The target was a bacterial Activator of Hsp90 ATPase homologue 1/2-like C-terminal domain-containing protein.

Target sequence: MIKKEYHIFAPQTKVWDTLTNPKTIEAWGAVPAKMTDKKDFKFSLWGGSIHGTNLEVIPEKKLVREWYSDDDPETATKVTFTLTHKEGCTTLKLTHSGASSRNFDSIDKGWDDYYLGEIKKLLEKSN

Starting minibinder: MEIIYSKEAETESGHILKAYAQPNPFNPSLNLVFVGLYDPKKKIELNSVAVTAFSEEVAKKIIDYVAGAEITEETLPDKVNEKAKELNAQ

This is the structural model for those sequences.
């Protein structure tokens, strides 16, 4: 299981927006994106290179996604984001379960290099 | 990010096609190819698509194809996806 914890100096609502608003998602790099904050929405990132379904949505607190890569489309994985906020800092926690051992390191590094790291960079640049 | 290859072309309708390749974010042994079509007069994106290329050679061939093809807003997704499927199967 991949686990990440990011501390982002931004309001919880803005961190939530980077996970759910397609315009903001494209701003940090996952272009083209189709996304909403609605349960059961079939989302697409990087034109479907990453795709899946929103399984659970607790606004501004929790997002659970069924998660597929188009190079391994038969392997369902699960991604969970949780947000908490204290004193101007949002803690974004990620877990990613079901990733194959073969792809684990690539997926682990990809979360930092192309996703969570880019989100943090986008949000802290405006401060 | 690291751009492996890119091209820009003007279509017969005066639109600008921009295409580039980068490492696939979660599988860097593969390539992500982005293709966007832009109206320079209105300063807007008309359409865009991204596809996986199984090698850098395939990524370059997709980009060379779309830069030389007459791509419209309506044909962009199908032409790029069909070419990617064709070249990835080789």
């Amino acid at each position: 299981m991949i686990k990440k914890e990011y501390h982002i100096f931004a309001p919880q609502t803005k961190v939530w927006d980077t996970l759910t608003n397609p315009k903001t998602i494209e701003a940090w790099g996952a272009v083209p994106a189709k996304m909403t904050d609605k349960k059961d929405f079939k989302f697409s990132l990087w034109g479907g290179s990453i795709h899946g379904t929103n399984l659970e949505v607790i606004p501004e607190k929790k997002l659970v996604r069924e998660w597929y890569s188009d190079d391994d489309p038969e392997t369902a994985t699960k991604v969970t984001f949780t947000l908490t906020h204290k004193e101007g800092c949002t803690t974004l926690k990620l877990t990613h379960s079901g990733a194959s051992s073969r792809n684990f390191d690539s997926i682990d590094k990809g979360w930092d290099d192309y996703y969570l790291g880019e989100i943090k960079k986008l949000l802290e640049k405006s401060n | 990010m690291e751009i492996i290859y890119s091209k820009e072309a003007e279509t017969e309708s005066g639109h600008i096609l921009k295409a580039y390749a980068q490492p696939n974010p979660f599988n860097p042994s593969l390539n992500l190819v982005f293709v966007g079509l832009y109206d320079p007069k209105k300063k807007i994106e008309l359409n865009s698509v991204a596809v996986t290329a199984f090698s850098e050679e395939v990524a370059k061939k997709i980009i060379d194809y779309v830069a030389g093809a007459e791509i419209t807003e309506e044909t962009l997704p199908d032409k790029v996806n069909e070419k990617a499927k064709e070249l990835n199967a080789q």

All structures and outcomes were computed rather than measured, with each effect judged by comparing predicted interfaces.

## Trial 1: binder position 34

Phe34 to Val increased predicted affinity and became the current lead. On the third strand, phenylalanine had covered target Val31 and Pro32, whereas valine reached only Val31. Binder Thr52 also lost its hydrogen bond to target Asp70. These losses did not explain the gain, though a compact side chain may have fitted more easily.

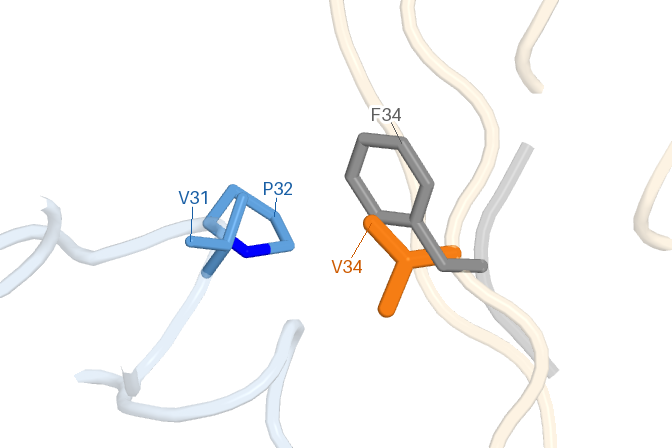
Phe34 to Val, with the old side chain in gray, the new one in orange, and target Val31 and Pro32 in blue. These views use one predicted model apiece and draw its polar contacts as dashes; the text counts only contacts that most of the models share.

## Trial 2: binder position 26

Phe26 to His was predicted to be severely damaging. This loop phenylalanine had nestled among target Trp46, Ile50, Trp67, Ile107, Gly110 and Trp111, and with histidine the model could not place the binder reliably. A smaller, more polar ring probably suited that hydrophobic pocket poorly.

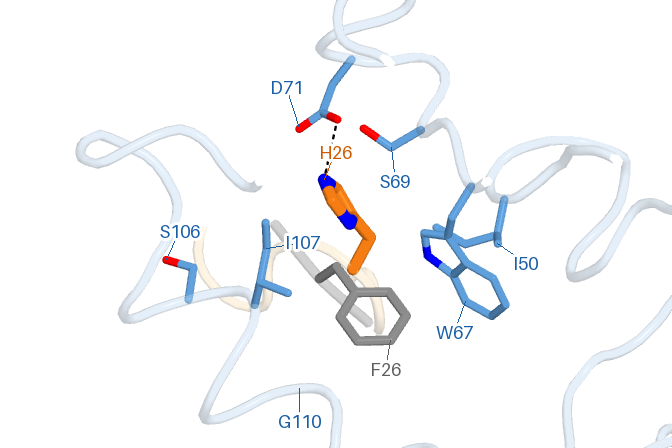
Phe26 to His, with target residues including Ile50, Trp67 and Ile107.

## Trial 3: binder position 22

Gln22 to Phe came out far behind in the prediction. On the second strand, glutamine had only grazed target Trp46 and Tyr114, while phenylalanine pressed against both. Binder Leu30 gained contact with target Asp71, and binder Leu32 with target Ser49, but binder Phe26 lost touch with Trp46. The added bulk may have disturbed more valuable packing than it supplied.

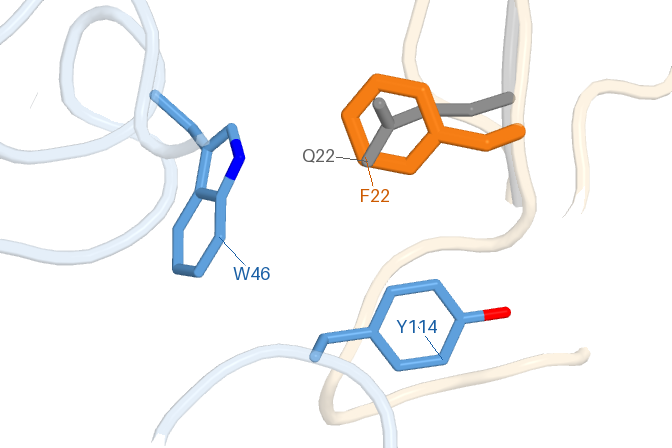
Gln22 to Phe beside target Trp46 and Tyr114.

## Trial 4: binder position 31

Asn31 to Tyr decreased predicted affinity. Neither residue made consistent contact with the target from this third-strand position, so the contacts left the loss unexplained.

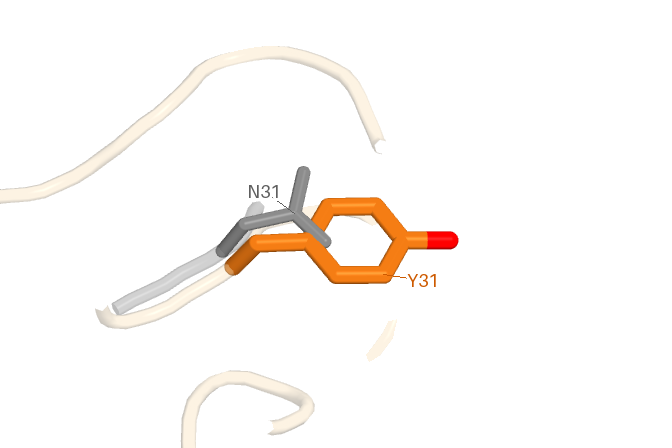
Asn31 to Tyr, with no target residue near enough to draw.

## Trial 5: binder position 32

Leu32 to Ala made the design far less likely to bind, by the model. Leucine had rested against target Trp46 from the third strand, and the alanine variant had no dependable binding arrangement. A methyl group was presumably too short to replace that hydrophobic contact.

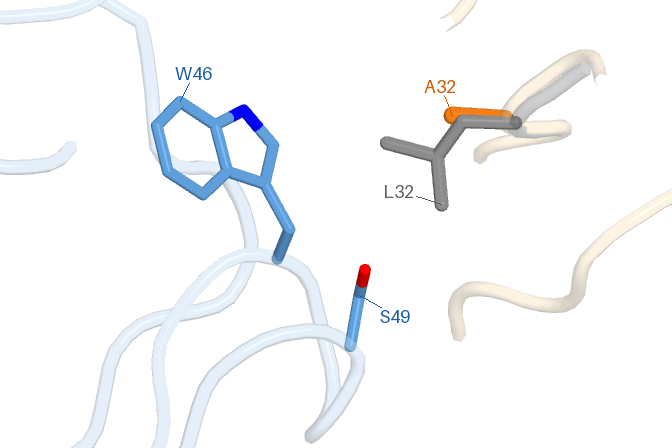
Leu32 to Ala, laid onto the earlier design's pose, beside target Trp46 and Ser49.

## Trial 6: binder position 48

Ser48 to Ala was predicted to be advantageous, and it joined Val34 in the current lead. Serine, on the fourth strand, had merely brushed target Pro32, whereas alanine packed against it. Removing the hydroxyl likely gave the nonpolar proline ring a better partner, since covering a polar group is costly unless it finds a hydrogen bond.

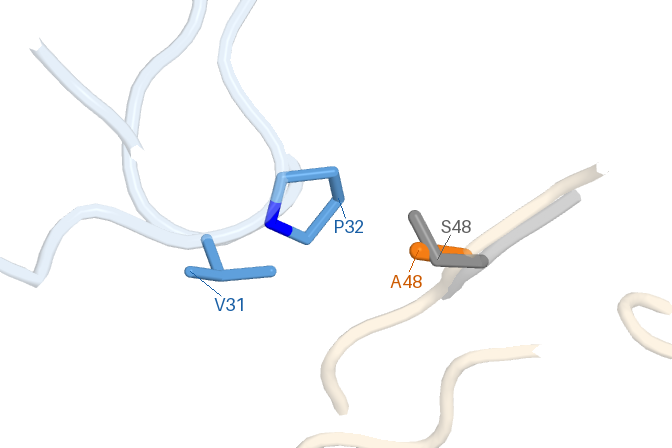
Ser48 to Ala next to target Val31 and Pro32.

## Trial 7: binder position 32

With Leu32 to Phe, predicted affinity decreased sharply. Leucine's contact with target Trp46 gave way to an uncertain placement of the whole binder. Taken with the alanine result, this suggested a narrow size preference, with a rigid aromatic ring too bulky for the space.

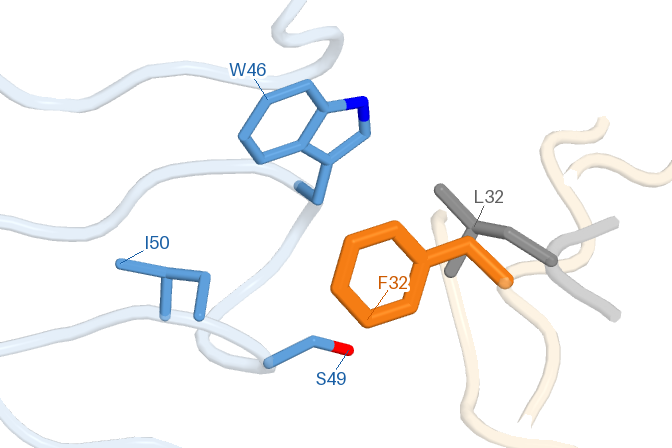
Leu32 to Phe near target Trp46, Ser49 and Ile50.

## Trial 8: binder position 1

Met1 to Ile was predicted to be tolerated, with no clear gain, and was not kept. At the binder's N-terminus, a backbone hydrogen bond to target Glu118 was replaced by packing against target Tyr114 and Glu118, apparently an even exchange.

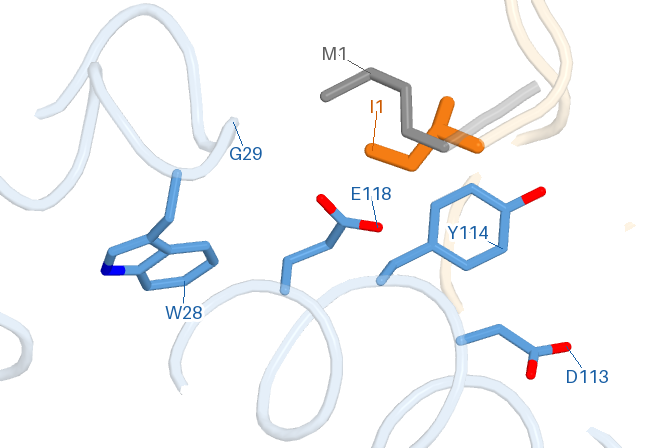
Met1 to Ile, with target residues including Tyr114 and Glu118.

## Trial 9: binder position 64

Asp64 to Glu left predicted affinity about the same, so the current lead stood. The substitution lengthened a side chain on the first helix while preserving its charge, and neither version engaged the target consistently.

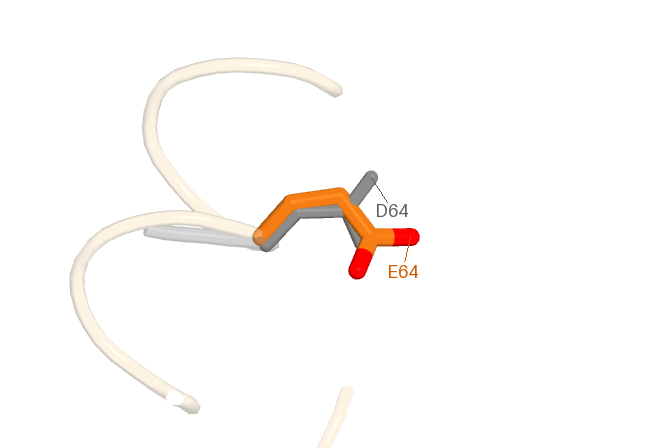
Asp64 to Glu, too far from the target for any of its residues to appear.

## Trial 10: binder position 45

Glu45 to Phe came out roughly level in the prediction and was not carried forward. The fourth-strand glutamate had sat near target Glu26, another negative charge. Phenylalanine removed that pairing, contacted target Val31 and made a backbone hydrogen bond to target Lys23. The contacts did not reveal why these attractive changes brought no net benefit.

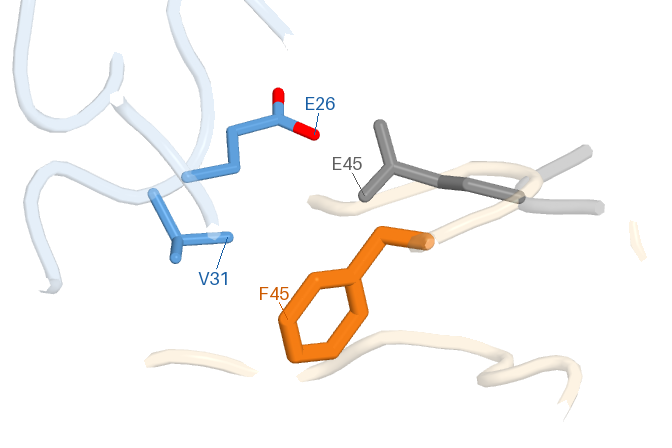
Glu45 to Phe alongside target Glu26 and Val31.

## Trial 11: binder position 26

Phe26 to Tyr fell far behind the current lead in the prediction. Phenylalanine had filled the target's hydrophobic pocket, but tyrosine yielded no trustworthy bound structure. Since the two differ only by a hydroxyl, the pocket probably lacked the room or the polar partner to accommodate it.

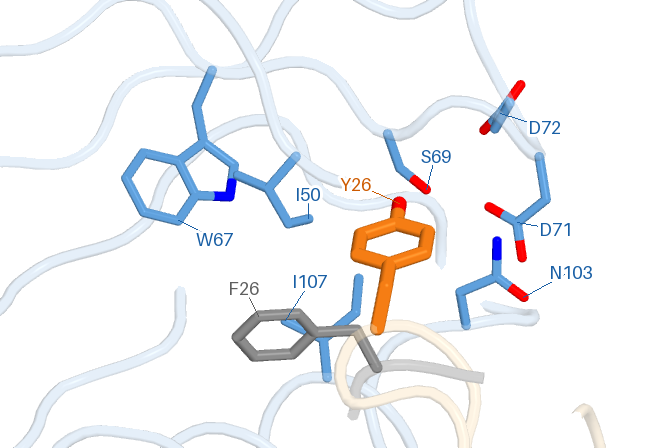
Phe26 to Tyr, with target residues including Ile50, Trp67, Asp71 and Ile107.

## Trial 12: binder position 26

Phe26 to Leu greatly decreased predicted affinity. Without the ring that had lain among the target's tryptophans and isoleucines, the binder's position was again uncertain. Hydrophobicity alone seemed insufficient, as leucine lacks phenylalanine's reach and flat aromatic face.

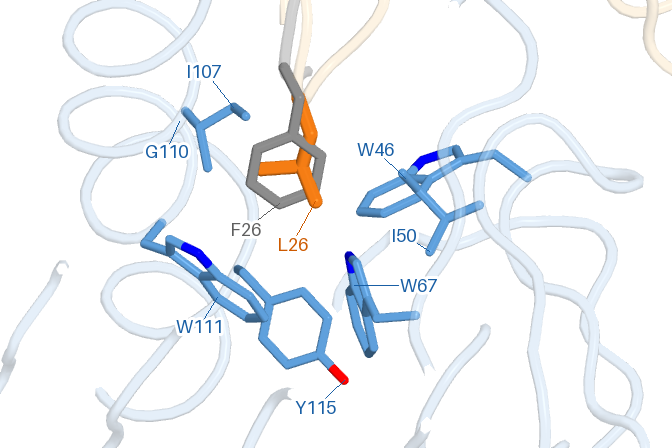
Phe26 to Leu among target Trp46, Ile50, Trp67, Ile107, Gly110, Trp111 and Tyr115.

## Trial 13: binder position 32

Leu32 to Ile was predicted to be damaging. Isoleucine still touched target Trp46, but binder Phe26 no longer did. Moving the branch closer to the backbone may have upset how the two binder residues shared that tryptophan, suggesting that shape mattered as well as size.

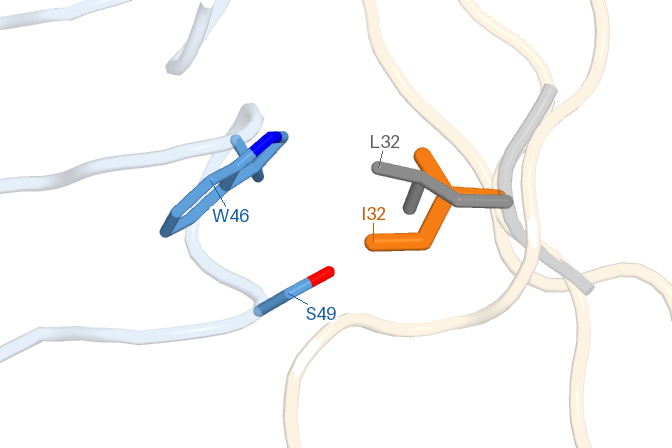
Leu32 to Ile beside target Trp46 and Ser49.

## Trial 14: binder position 24

Asn24 to Lys came out ahead in the prediction and entered the current lead alongside Val34 and Ala48. This loop position traded a hydrogen bond to target Ser49 for salt bridges with target Asp70 and Asp71, also lying against the latter. Binder Phe26 picked up target Tyr115, while binder Met1 lost its backbone hydrogen bond to target Glu118. Placing a long, positive side chain by the acidic loop plausibly outweighed the lost bonds.

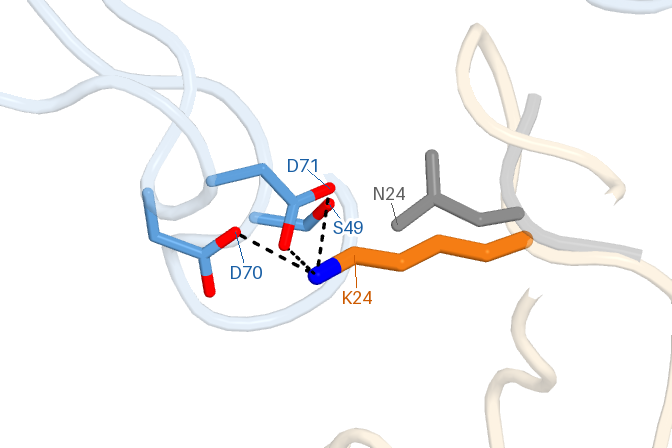
Asn24 to Lys with target Ser49, Asp70 and Asp71.

## Trial 15: binder position 34

Val34 to Thr was predicted to be neutral, and valine stayed. Both residues contacted target Val31. Threonine has nearly valine's shape, so compactness seemed to count for more here than a wholly nonpolar surface.

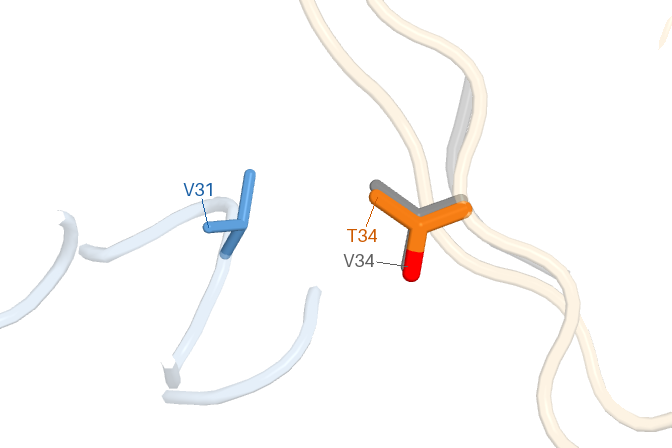
Val34 to Thr next to target Val31.

## Trial 16: binder position 26

Phe26 to His, now with Lys24 and Ala48 present, made binding less likely by the model. Histidine retained contact with target Ile50, Ile107, Gly110 and Trp111 and hydrogen-bonded to the Ile107 backbone. However, it lost target Trp46, Trp67 and Tyr115, along with a backbone hydrogen bond to target Ser106.

Elsewhere, binder Met1 regained its backbone bond to target Glu118, and binder Pro23 met target Tyr114. The setback was milder than in trial 2, perhaps because the improved surroundings held the binder in place, but the new contacts apparently could not replace the aromatic packing.

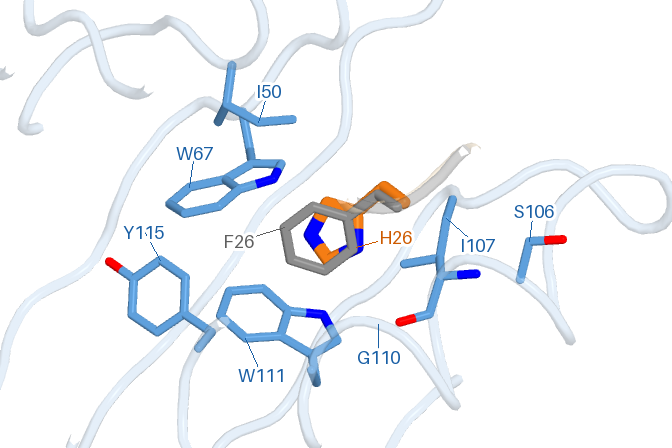
Phe26 to His, with target residues including Ile50, Trp67, Ile107, Trp111 and Tyr115.

## What the predictions favored

The best design came from trial 14 and combined Phe34 to Val, Ser48 to Ala and Asn24 to Lys. It finished far ahead of the start in the prediction, with a confidently modelled interface.

Final sequence: MEIIYSKEAETESGHILKAYAQPKPFNPSLNLVVVGLYDPKKKIELNAVAVTAFSEEVAKKIIDYVAGAEITEETLPDKVNEKAKELNAQ

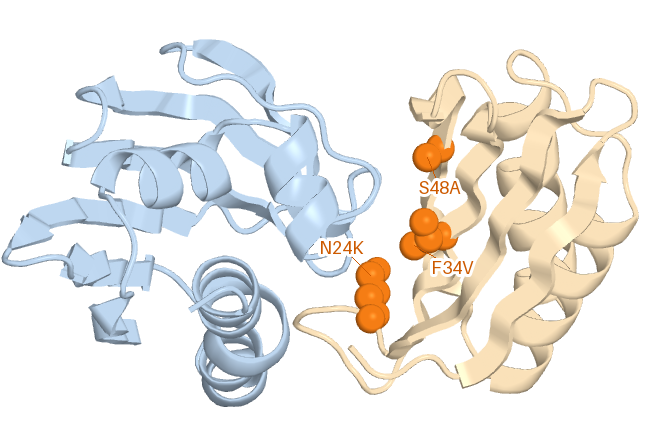
The final complex, with the target in pale blue, the binder in pale orange and the side chains that differ from the start as orange spheres.

Above all, the predictions favored phenylalanine at binder position 26, seated in the target's aromatic-rich pocket, and leucine at position 32 against target Trp46. Lysine was preferred to asparagine at position 24, facing target Asp70 and Asp71. In the same loop, binder Pro25 lay against target Trp46 and Tyr114, and binder Asn27 hydrogen-bonded to target Asp71, although neither was varied. Opposite target Val31 and Pro32, small side chains did best: valine or threonine at binder position 34 and alanine at 48.

The predictions argued against a polar ring or leucine at binder position 26, a smaller, larger or differently branched residue at 32, and the bulky aromatics tried at 22 and 31. Extra contacts were no guarantee of higher predicted affinity, especially where Phe26 lost part of its packing in exchange.